Single substitutions in a minibinder against KmtR

The target is the HTH-type transcriptional regulator KmtR.

Target sequence: MHEDTKKCTLNADSQYADFAAEVFSLLADATRVRIILALRAGEKSVGELAEAVGKSPTAVSQHLAKLRWGRIVEPRQDGNRVYYRLIDEHARELVTHAVFQAEHVVNGVPRHHRTGEGTYTTDTGAATGQQDD

Starting binder sequence: HRRRRRERRRINRQNNRLFVRFLRRLNREDVREDQFFDVLKEIFSASDDPFVQDFIKKYDGDHEKFFENQDELEDRLLQ

Here is the predicted structure of the unmutated complex.
């Protein structure tokens, strides 16, 4: 990227758009989303991830291999065990925002934002039980 | 020199395009982990980067060692 195009990273003609599309495709799998959510608290072994997401270690290993090629996770060898961690905050934030968007769509008002005791005037809010997550 | 820099930039762009194609293949097909090297070899056979060709040849037949050293290849491909 030459100096004049640094301003273009987020423009519609961004040179990163094709790669960004593949990042979203990589994240478009519920098991891989669960793996990334499980890694928010720190690194985990393949066995710990398998337990956390309810899949076989073989299936989790295949997901991790794809996430590694996509630069989402990286392995760390510690003796006979391999631990995985998120490379940085970007994948975590993408997944977190997607989960919050899904929660908003399903409930209309995310549960973690209902600290105001529901004083808002809504035509249907009270009948829907929005606080019943 | 200017010619060498231009050729390096051309090869880097080619490697970036091939890497995106590789990810697309992994994302859109039911490719098992034991097939990743074969897919990678197929796609990067087109790479003009001698480092990439040498790396693939070095680990051909040794998928475990290839994946242990994968970061070196990725760093080269994403320049």
């Amino acid at each position: 990227m030459h100096e004049d195009t640094k301003k273009c990273t987020l423009n519609a003609d961004s040179q990163y758009a094709d790669f960004a599309a593949e990042v979203f495709s990589l994240l478009a799998d519920a098991t891989r989303v669960r793996i990334i959510l499980a890694l928010r608290a720190g690194e985990k072994s393949v066995g710990e991830l398998a337990e956390a997401v309810g899949k076989s270690p073989t299936a989790v290993s295949q997901h991790l291999a794809k996430l590694r090629w996509g630069r989402i996770v990286e392995p760390r060898q510690d003796g006979n065990r391999v631990y995985y961690r998120l490379i940085d905050e970007h994948a975590r934030e993408l997944v977190t925002h997607a989960v919050f968007q899904a929660e908003h769509v399903v409930n209309g008002v995310p549960r973690h934002h209902r600290t105001g005791e529901g004083t808002y005037t809504t035509d249907t809010g009270a009948a829907t039980g929005q606080q019943d997550d | 020199h200017r010619r060498r820099r231009r050729e390096r930039r051309r090869i880097n762009r080619q490697n970036n395009r091939l890497f995106v194609r590789f990810l697309r293949r992994l994302n859109r097909e039911d490719v098992r982990e034991d097939q990743f090297f074969d897919v990678l070899k197929e796609i990067f056979s087109a790479s003009d980067d001698p480092f990439v060709q040498d790396f693939i040849k070095k680990y051909d037949g040794d998928h475990e060692k290839f994946f242990e050293n994968q970061d070196e290849l990725e760093d080269r491909l994403l320049q």

All structures and changes in binding described here come from computation, not from experiment.

Design 1. Binder arginine 28, a loop residue with no stable contact with the target, is changed to serine. The modelled interaction is about as strong as that of the starting binder, which remains the baseline. Ser28 also forms no lasting contact, so this side chain probably contributes little.

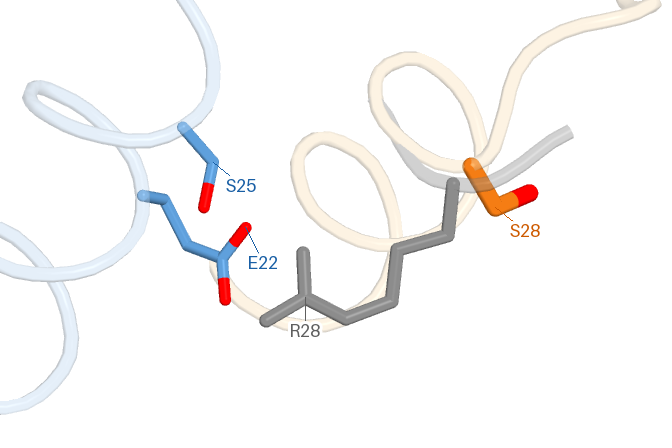
Arginine 28 (gray) to serine (orange), with target Glu22 and Ser25 in blue. Only one of the repeated predictions is pictured each time, with dashes for its possible hydrogen bonds; the text goes by what most predictions agree on, which may be fewer bonds.

Design 2. The substitution is leucine 23 to lysine in binder helix 1, where the leucine lies against target Phe19, Glu22 and Trp69. The modelled interaction gets weaker, and leucine is kept. The variant cannot be placed reliably on the target. One possible reason is that a long, charged side chain fits poorly beside the aromatic rings, even with a glutamate nearby.

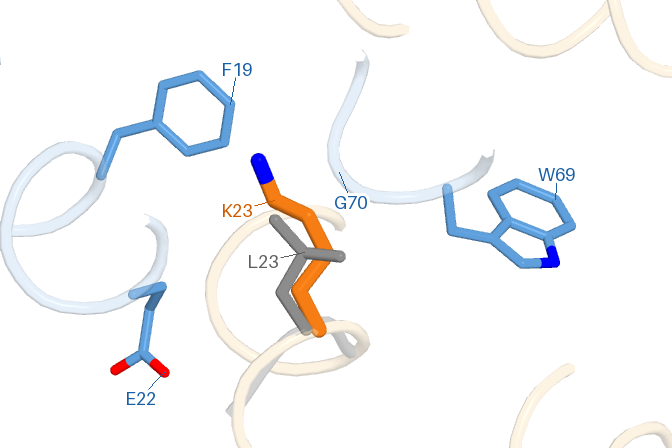
Leucine 23 to lysine, overlaid on the baseline pose, with target Phe19, Glu22, Trp69 and Gly70.

Design 3. In helix 2, binder glutamate 33 hydrogen-bonds to target Ser61 and rests on Ala65. Changing it to proline leaves the modelled interaction essentially unchanged, and the baseline stands. Pro33 touches target Gln62 and Ala65 without the hydrogen bond, which suggests that the bond is dispensable.

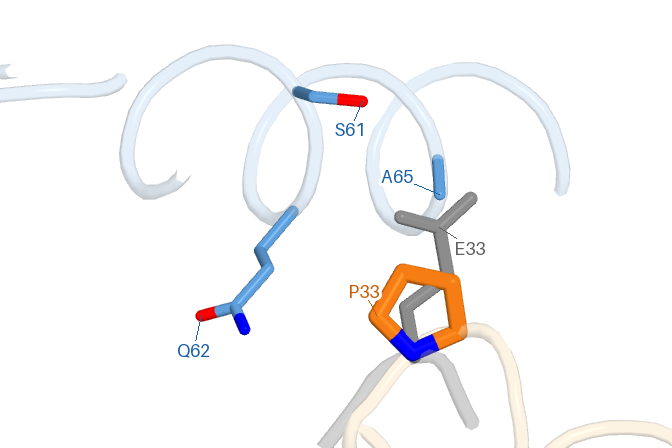
Glutamate 33 to proline, with target Ser61, Gln62 and Ala65.

Design 4. Binder leucine 23, in contact with target Phe19, Glu22 and Trp69, is changed to asparagine. Predicted strength stays about level, so leucine remains. Asn23 stays against target Glu22 and hydrogen-bonds to Trp69. Elsewhere, binder Gln70 gains a hydrogen bond to that tryptophan's backbone, while binder Leu40 loses touch with the residue. New polar contacts may offset lost packing, so the cost of lysine more likely reflects charge or length than polarity alone.

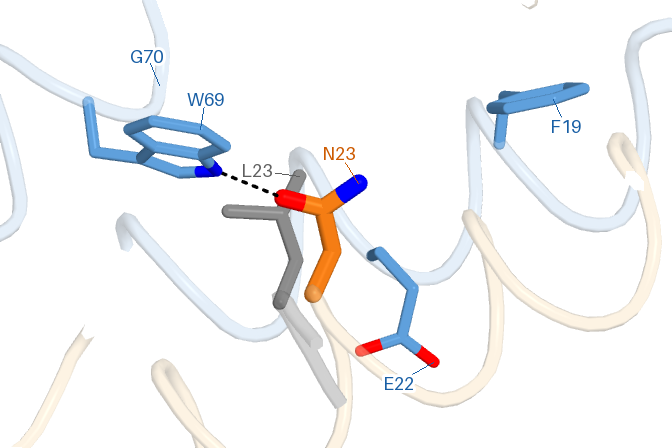
Leucine 23 to asparagine, with target Phe19, Glu22, Trp69 and Gly70.

Design 5. Valine 20 of binder helix 1, which sits against target Asp18 and Phe19, is changed to serine. The modelled interaction is neither clearly stronger nor weaker, and valine is retained. Ser20 only grazes target Phe19 and Glu22, implying that close hydrophobic contact here adds little.

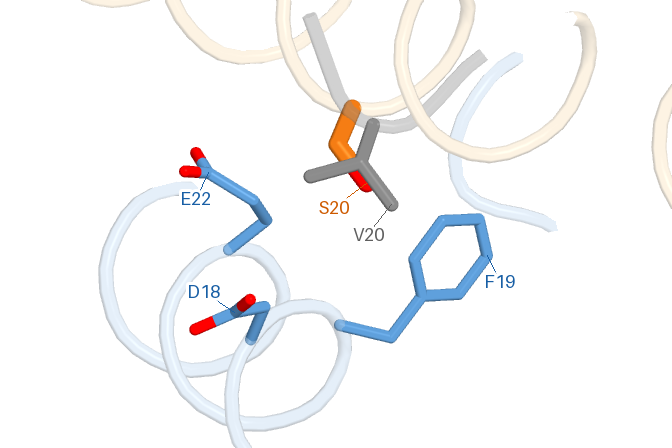
Valine 20 to serine, with target Asp18, Phe19 and Glu22.

Design 6. This design changes glutamine 70 to threonine in binder helix 4, where the glutamine lies along target Arg68 and Trp69. The result is a weaker modelled interaction, and the substitution is dropped. No dependable bound arrangement emerges. Threonine is shorter and branches next to the backbone, so it may fail to reach the target or may unsettle the helix.

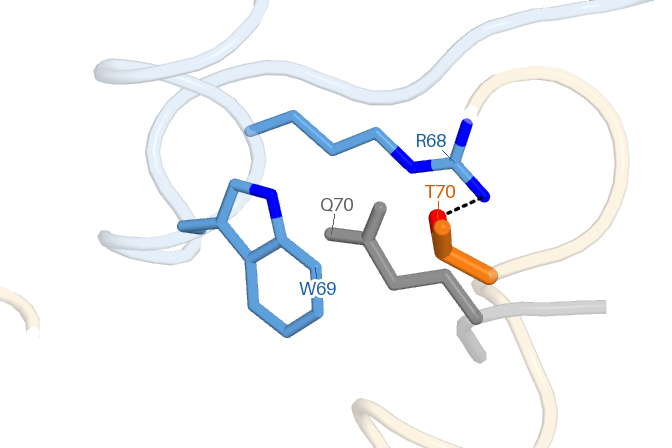
Glutamine 70 to threonine, with target Arg68 and Trp69.

Design 7. Binder leucine 26 in helix 1 is changed to isoleucine. The leucine touches target Trp69 and hydrogen-bonds through its backbone to target Lys66. The modelled interaction gets much stronger, and this design becomes the baseline. Ile26 keeps the same contacts, but its neighbors adjust. Binder Val20 now reaches target Glu22, and binder Asn27 exchanges its hydrogen bond to that glutamate's side chain for bonds to target Arg32 and the Ser25 backbone. Binder Glu33 lets go of target Ser61. The different branching may seat helix 1 more favorably on the target.

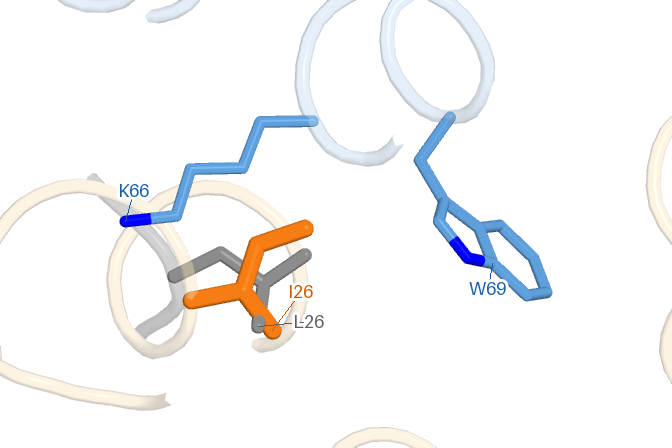
Leucine 26 to isoleucine, with target Lys66 and Trp69.

Design 8. Binder phenylalanine 19, in helix 1, meets the target's own Phe19 and its Trp69. Changing it to tyrosine strengthens the modelled interaction, and Tyr19 joins Ile26 in the baseline. The ring keeps its aromatic partners, and the residue gains a hydrogen bond to the backbone of target Trp69. The hydroxyl probably helps by adding a polar contact at no cost in packing.

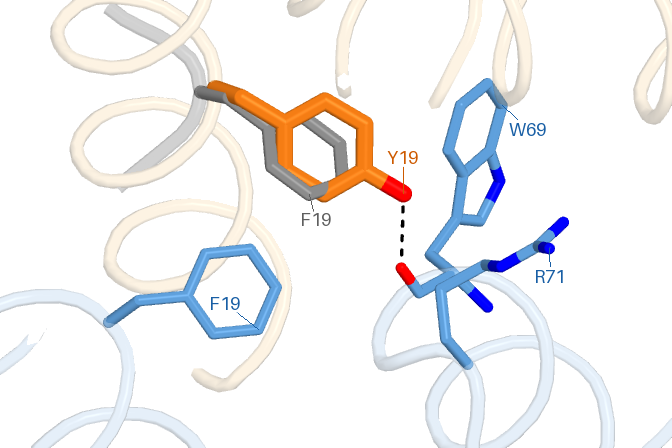
Phenylalanine 19 to tyrosine, with target Phe19, Trp69 and Arg71.

Design 9. Binder glutamine 70, still lying along target Arg68 and Trp69, is changed to leucine. The modelled interaction becomes much weaker, so glutamine stays. The binder's placement is too uncertain for contacts to be assigned. Because leucine suits helices, helix disruption is an unlikely common cause for this loss and the one with threonine. Both residues lack glutamine's reach and polar amide, which the site may require.

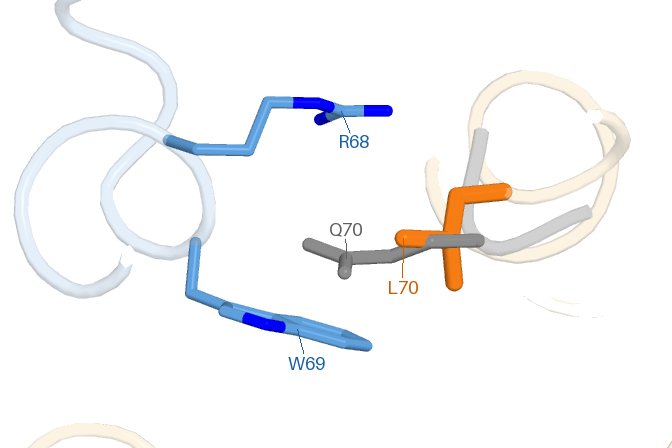
Glutamine 70 to leucine, with target Arg68 and Trp69.

Design 10. The substitution is glutamate 33 to arginine in binder helix 2. In the current baseline, the glutamate touches target Ala65 and its backbone hydrogen-bonds to target Gln62. The modelled interaction weakens, and the baseline is unchanged. Arg33 preserves those contacts, and binder Gln70 gains a hydrogen bond to target Trp69. However, binder Leu40 leaves that tryptophan, and binder Asp75 loses its salt bridge to target Arg71. A positive charge near this basic stretch of the target may shift the binder unfavorably, whereas neutral proline is tolerated.

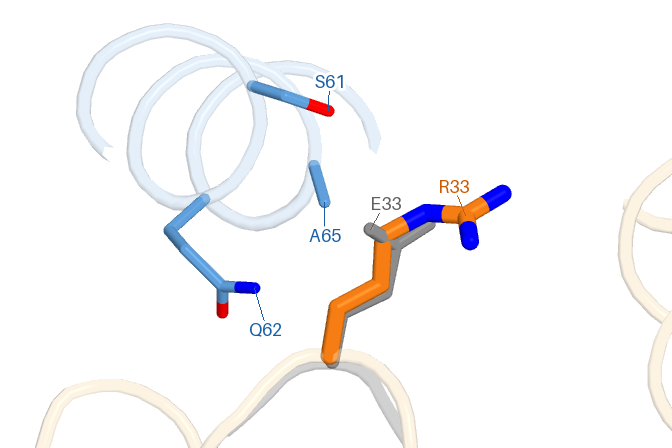
Glutamate 33 to arginine, with target Ser61, Gln62 and Ala65.

Design 11. Arginine 24 in binder helix 1 lies against target Glu22 and forms a salt bridge with it. With a change to glutamine, the modelled interaction is weaker, and arginine is kept. Gln24 still touches the glutamate and hydrogen-bonds to it, but a neutral bond apparently does not replace the attraction between opposite charges.

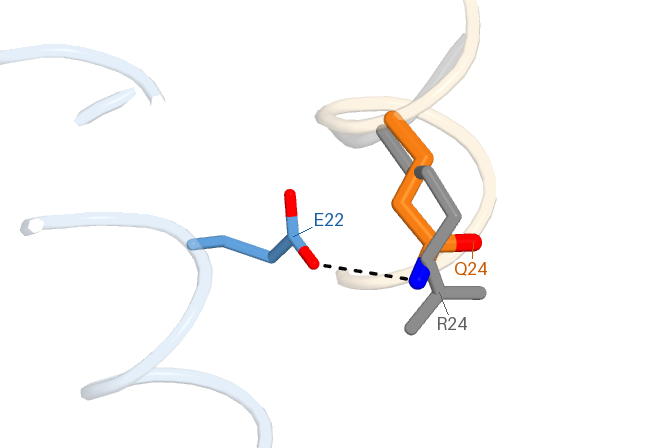
Arginine 24 to glutamine, with target Glu22.

Design 12. In helix 4, binder glutamate 74 is changed to methionine. The glutamate contacts target Trp69 and Arg71, forming a salt bridge with the latter. The modelled interaction gets stronger, and Met74 is carried forward. It rests against target Arg68 and Trp69. Binder Gln70 trades its contact with that arginine for a hydrogen bond to the tryptophan, and binder Phe67 loses its backbone bond to the arginine. A flexible nonpolar chain may fit this surface well enough to outweigh the lost salt bridge.

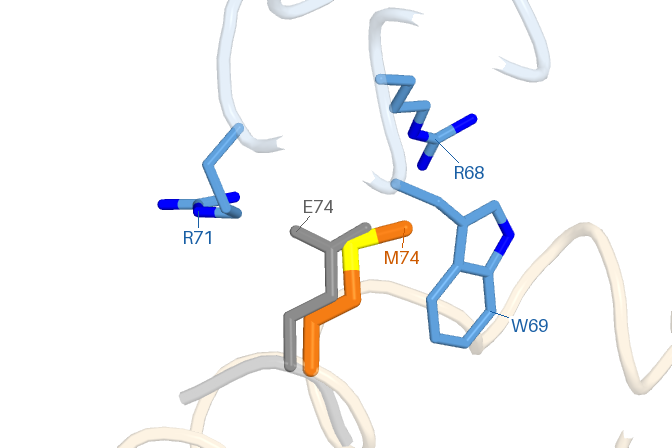
Glutamate 74 to methionine, with target Arg68, Trp69 and Arg71.

Design 13. Binder arginine 9, early in helix 1, touches target Asp4 and forms a salt bridge with it. Changing it to valine makes no appreciable difference to the modelled interaction, and the baseline keeps arginine. Val9 has no persistent target contact. The bridge may be worth little because it is peripheral and exposed to water.

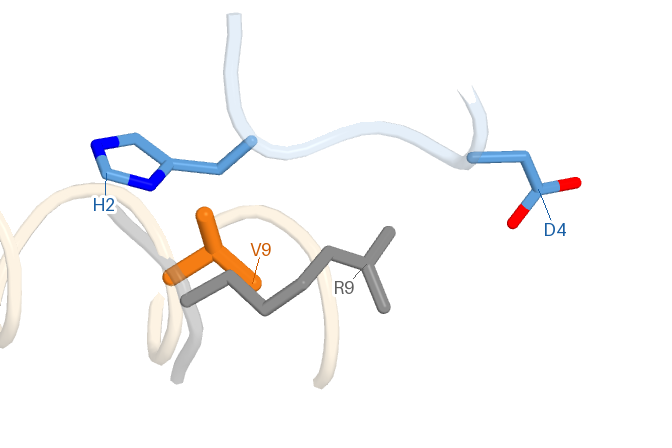
Arginine 9 to valine, with target His2 and Asp4.

Design 14. Binder methionine 74, which rests against target Arg68 and Trp69, is changed to glutamine. The modelled interaction holds roughly steady, and methionine remains. Gln74 hydrogen-bonds to the backbone of target Arg68 and Trp69 and touches Trp69 and Arg71, while binder Phe67 and Gln70 gain hydrogen bonds to target Arg68. These bonds may compensate for methionine's packing. Both side chains are long and uncharged, which may matter more than hydrophobicity.

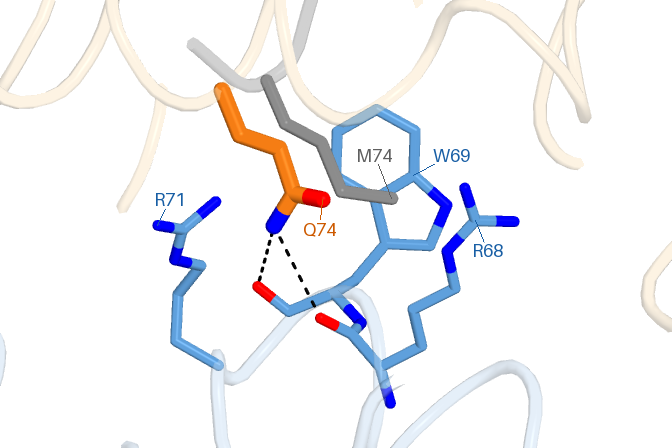
Methionine 74 to glutamine, with target Arg68, Trp69 and Arg71.

Design 15. Binder isoleucine 26, with its side chain on target Trp69 and its backbone bonded to target Lys66, is changed back to leucine. The modelled interaction gets weaker, so isoleucine is retained. Leu26 still meets the tryptophan but lacks the backbone bond. Binder Asn27 switches its hydrogen bonding from the target's Ser25 backbone to Glu22, and binder Val20 and Leu23 lose contact with target Glu22 and Gly70, respectively. This partly reverses the rearrangement in design 7, supporting the inference that isoleucine acts by positioning its neighbors.

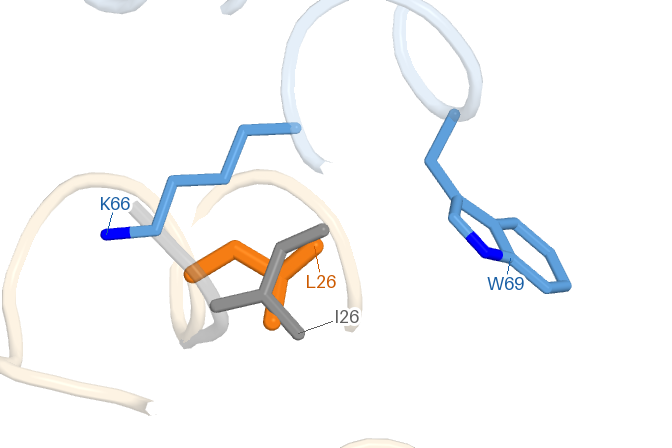
Isoleucine 26 to leucine, with target Lys66 and Trp69.

Design 16. Glutamate 29, in a binder loop that only brushes target Lys66, is changed to glutamine. The modelled interaction is much the same, and the substitution is not adopted. Gln29 makes equally slight contact, so the charge here probably matters little.

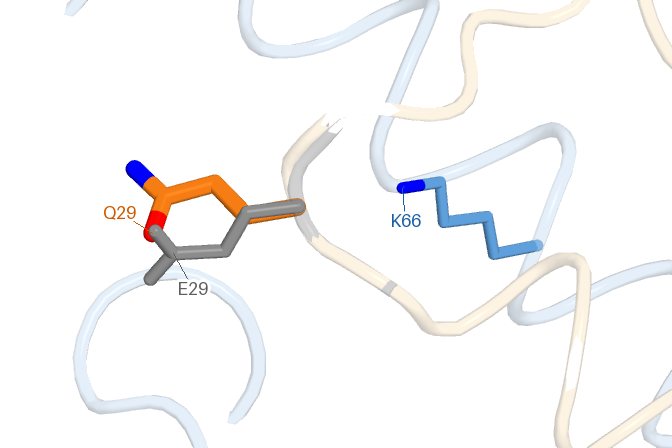
Glutamate 29 to glutamine, with target Lys66.

The best design overall is design 12, which combines phenylalanine 19 to tyrosine, leucine 26 to isoleucine and glutamate 74 to methionine. Its modelled interaction is much stronger than that of the starting binder, and its interface is predicted with confidence.

Final binder sequence: HRRRRRERRRINRQNNRLYVRFLRRINREDVREDQFFDVLKEIFSASDDPFVQDFIKKYDGDHEKFFENQDELMDRLLQ

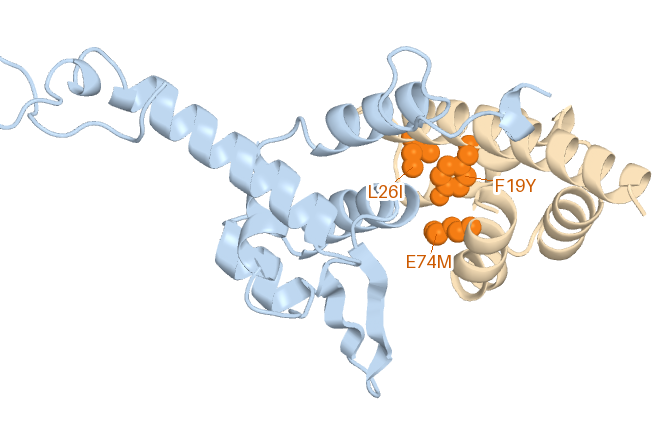
The final complex, with the target in pale blue, the binder in pale orange and the side chains that differ from the start as orange spheres.

The predictions favor a binder that surrounds target Trp69, here with Tyr19, Phe22, Leu23 and Ile26 from helix 1, Phe36 and Leu40 from helix 2, and Phe66, Gln70 and Met74 from helix 4. Among the binder positions varied, they prefer isoleucine over leucine at 26, an aromatic ring with a hydroxyl at 19, glutamine at 70, and a long neutral side chain such as methionine or glutamine at 74. Arginine is favored at binder position 24, opposite target Glu22.

Binder positions 9, 20, 28 and 29 tolerate the replacements tried, as do 23 with asparagine and 33 with proline. The predictions argue against lysine at 23, arginine at 33, removal of the charge at 24, and threonine or especially leucine at 70. Salt bridges are best judged individually: the one from binder position 24 appears worth keeping, the one from 9 appears optional, and the one from 74 is better exchanged for a neutral side chain against target Arg68 and Trp69.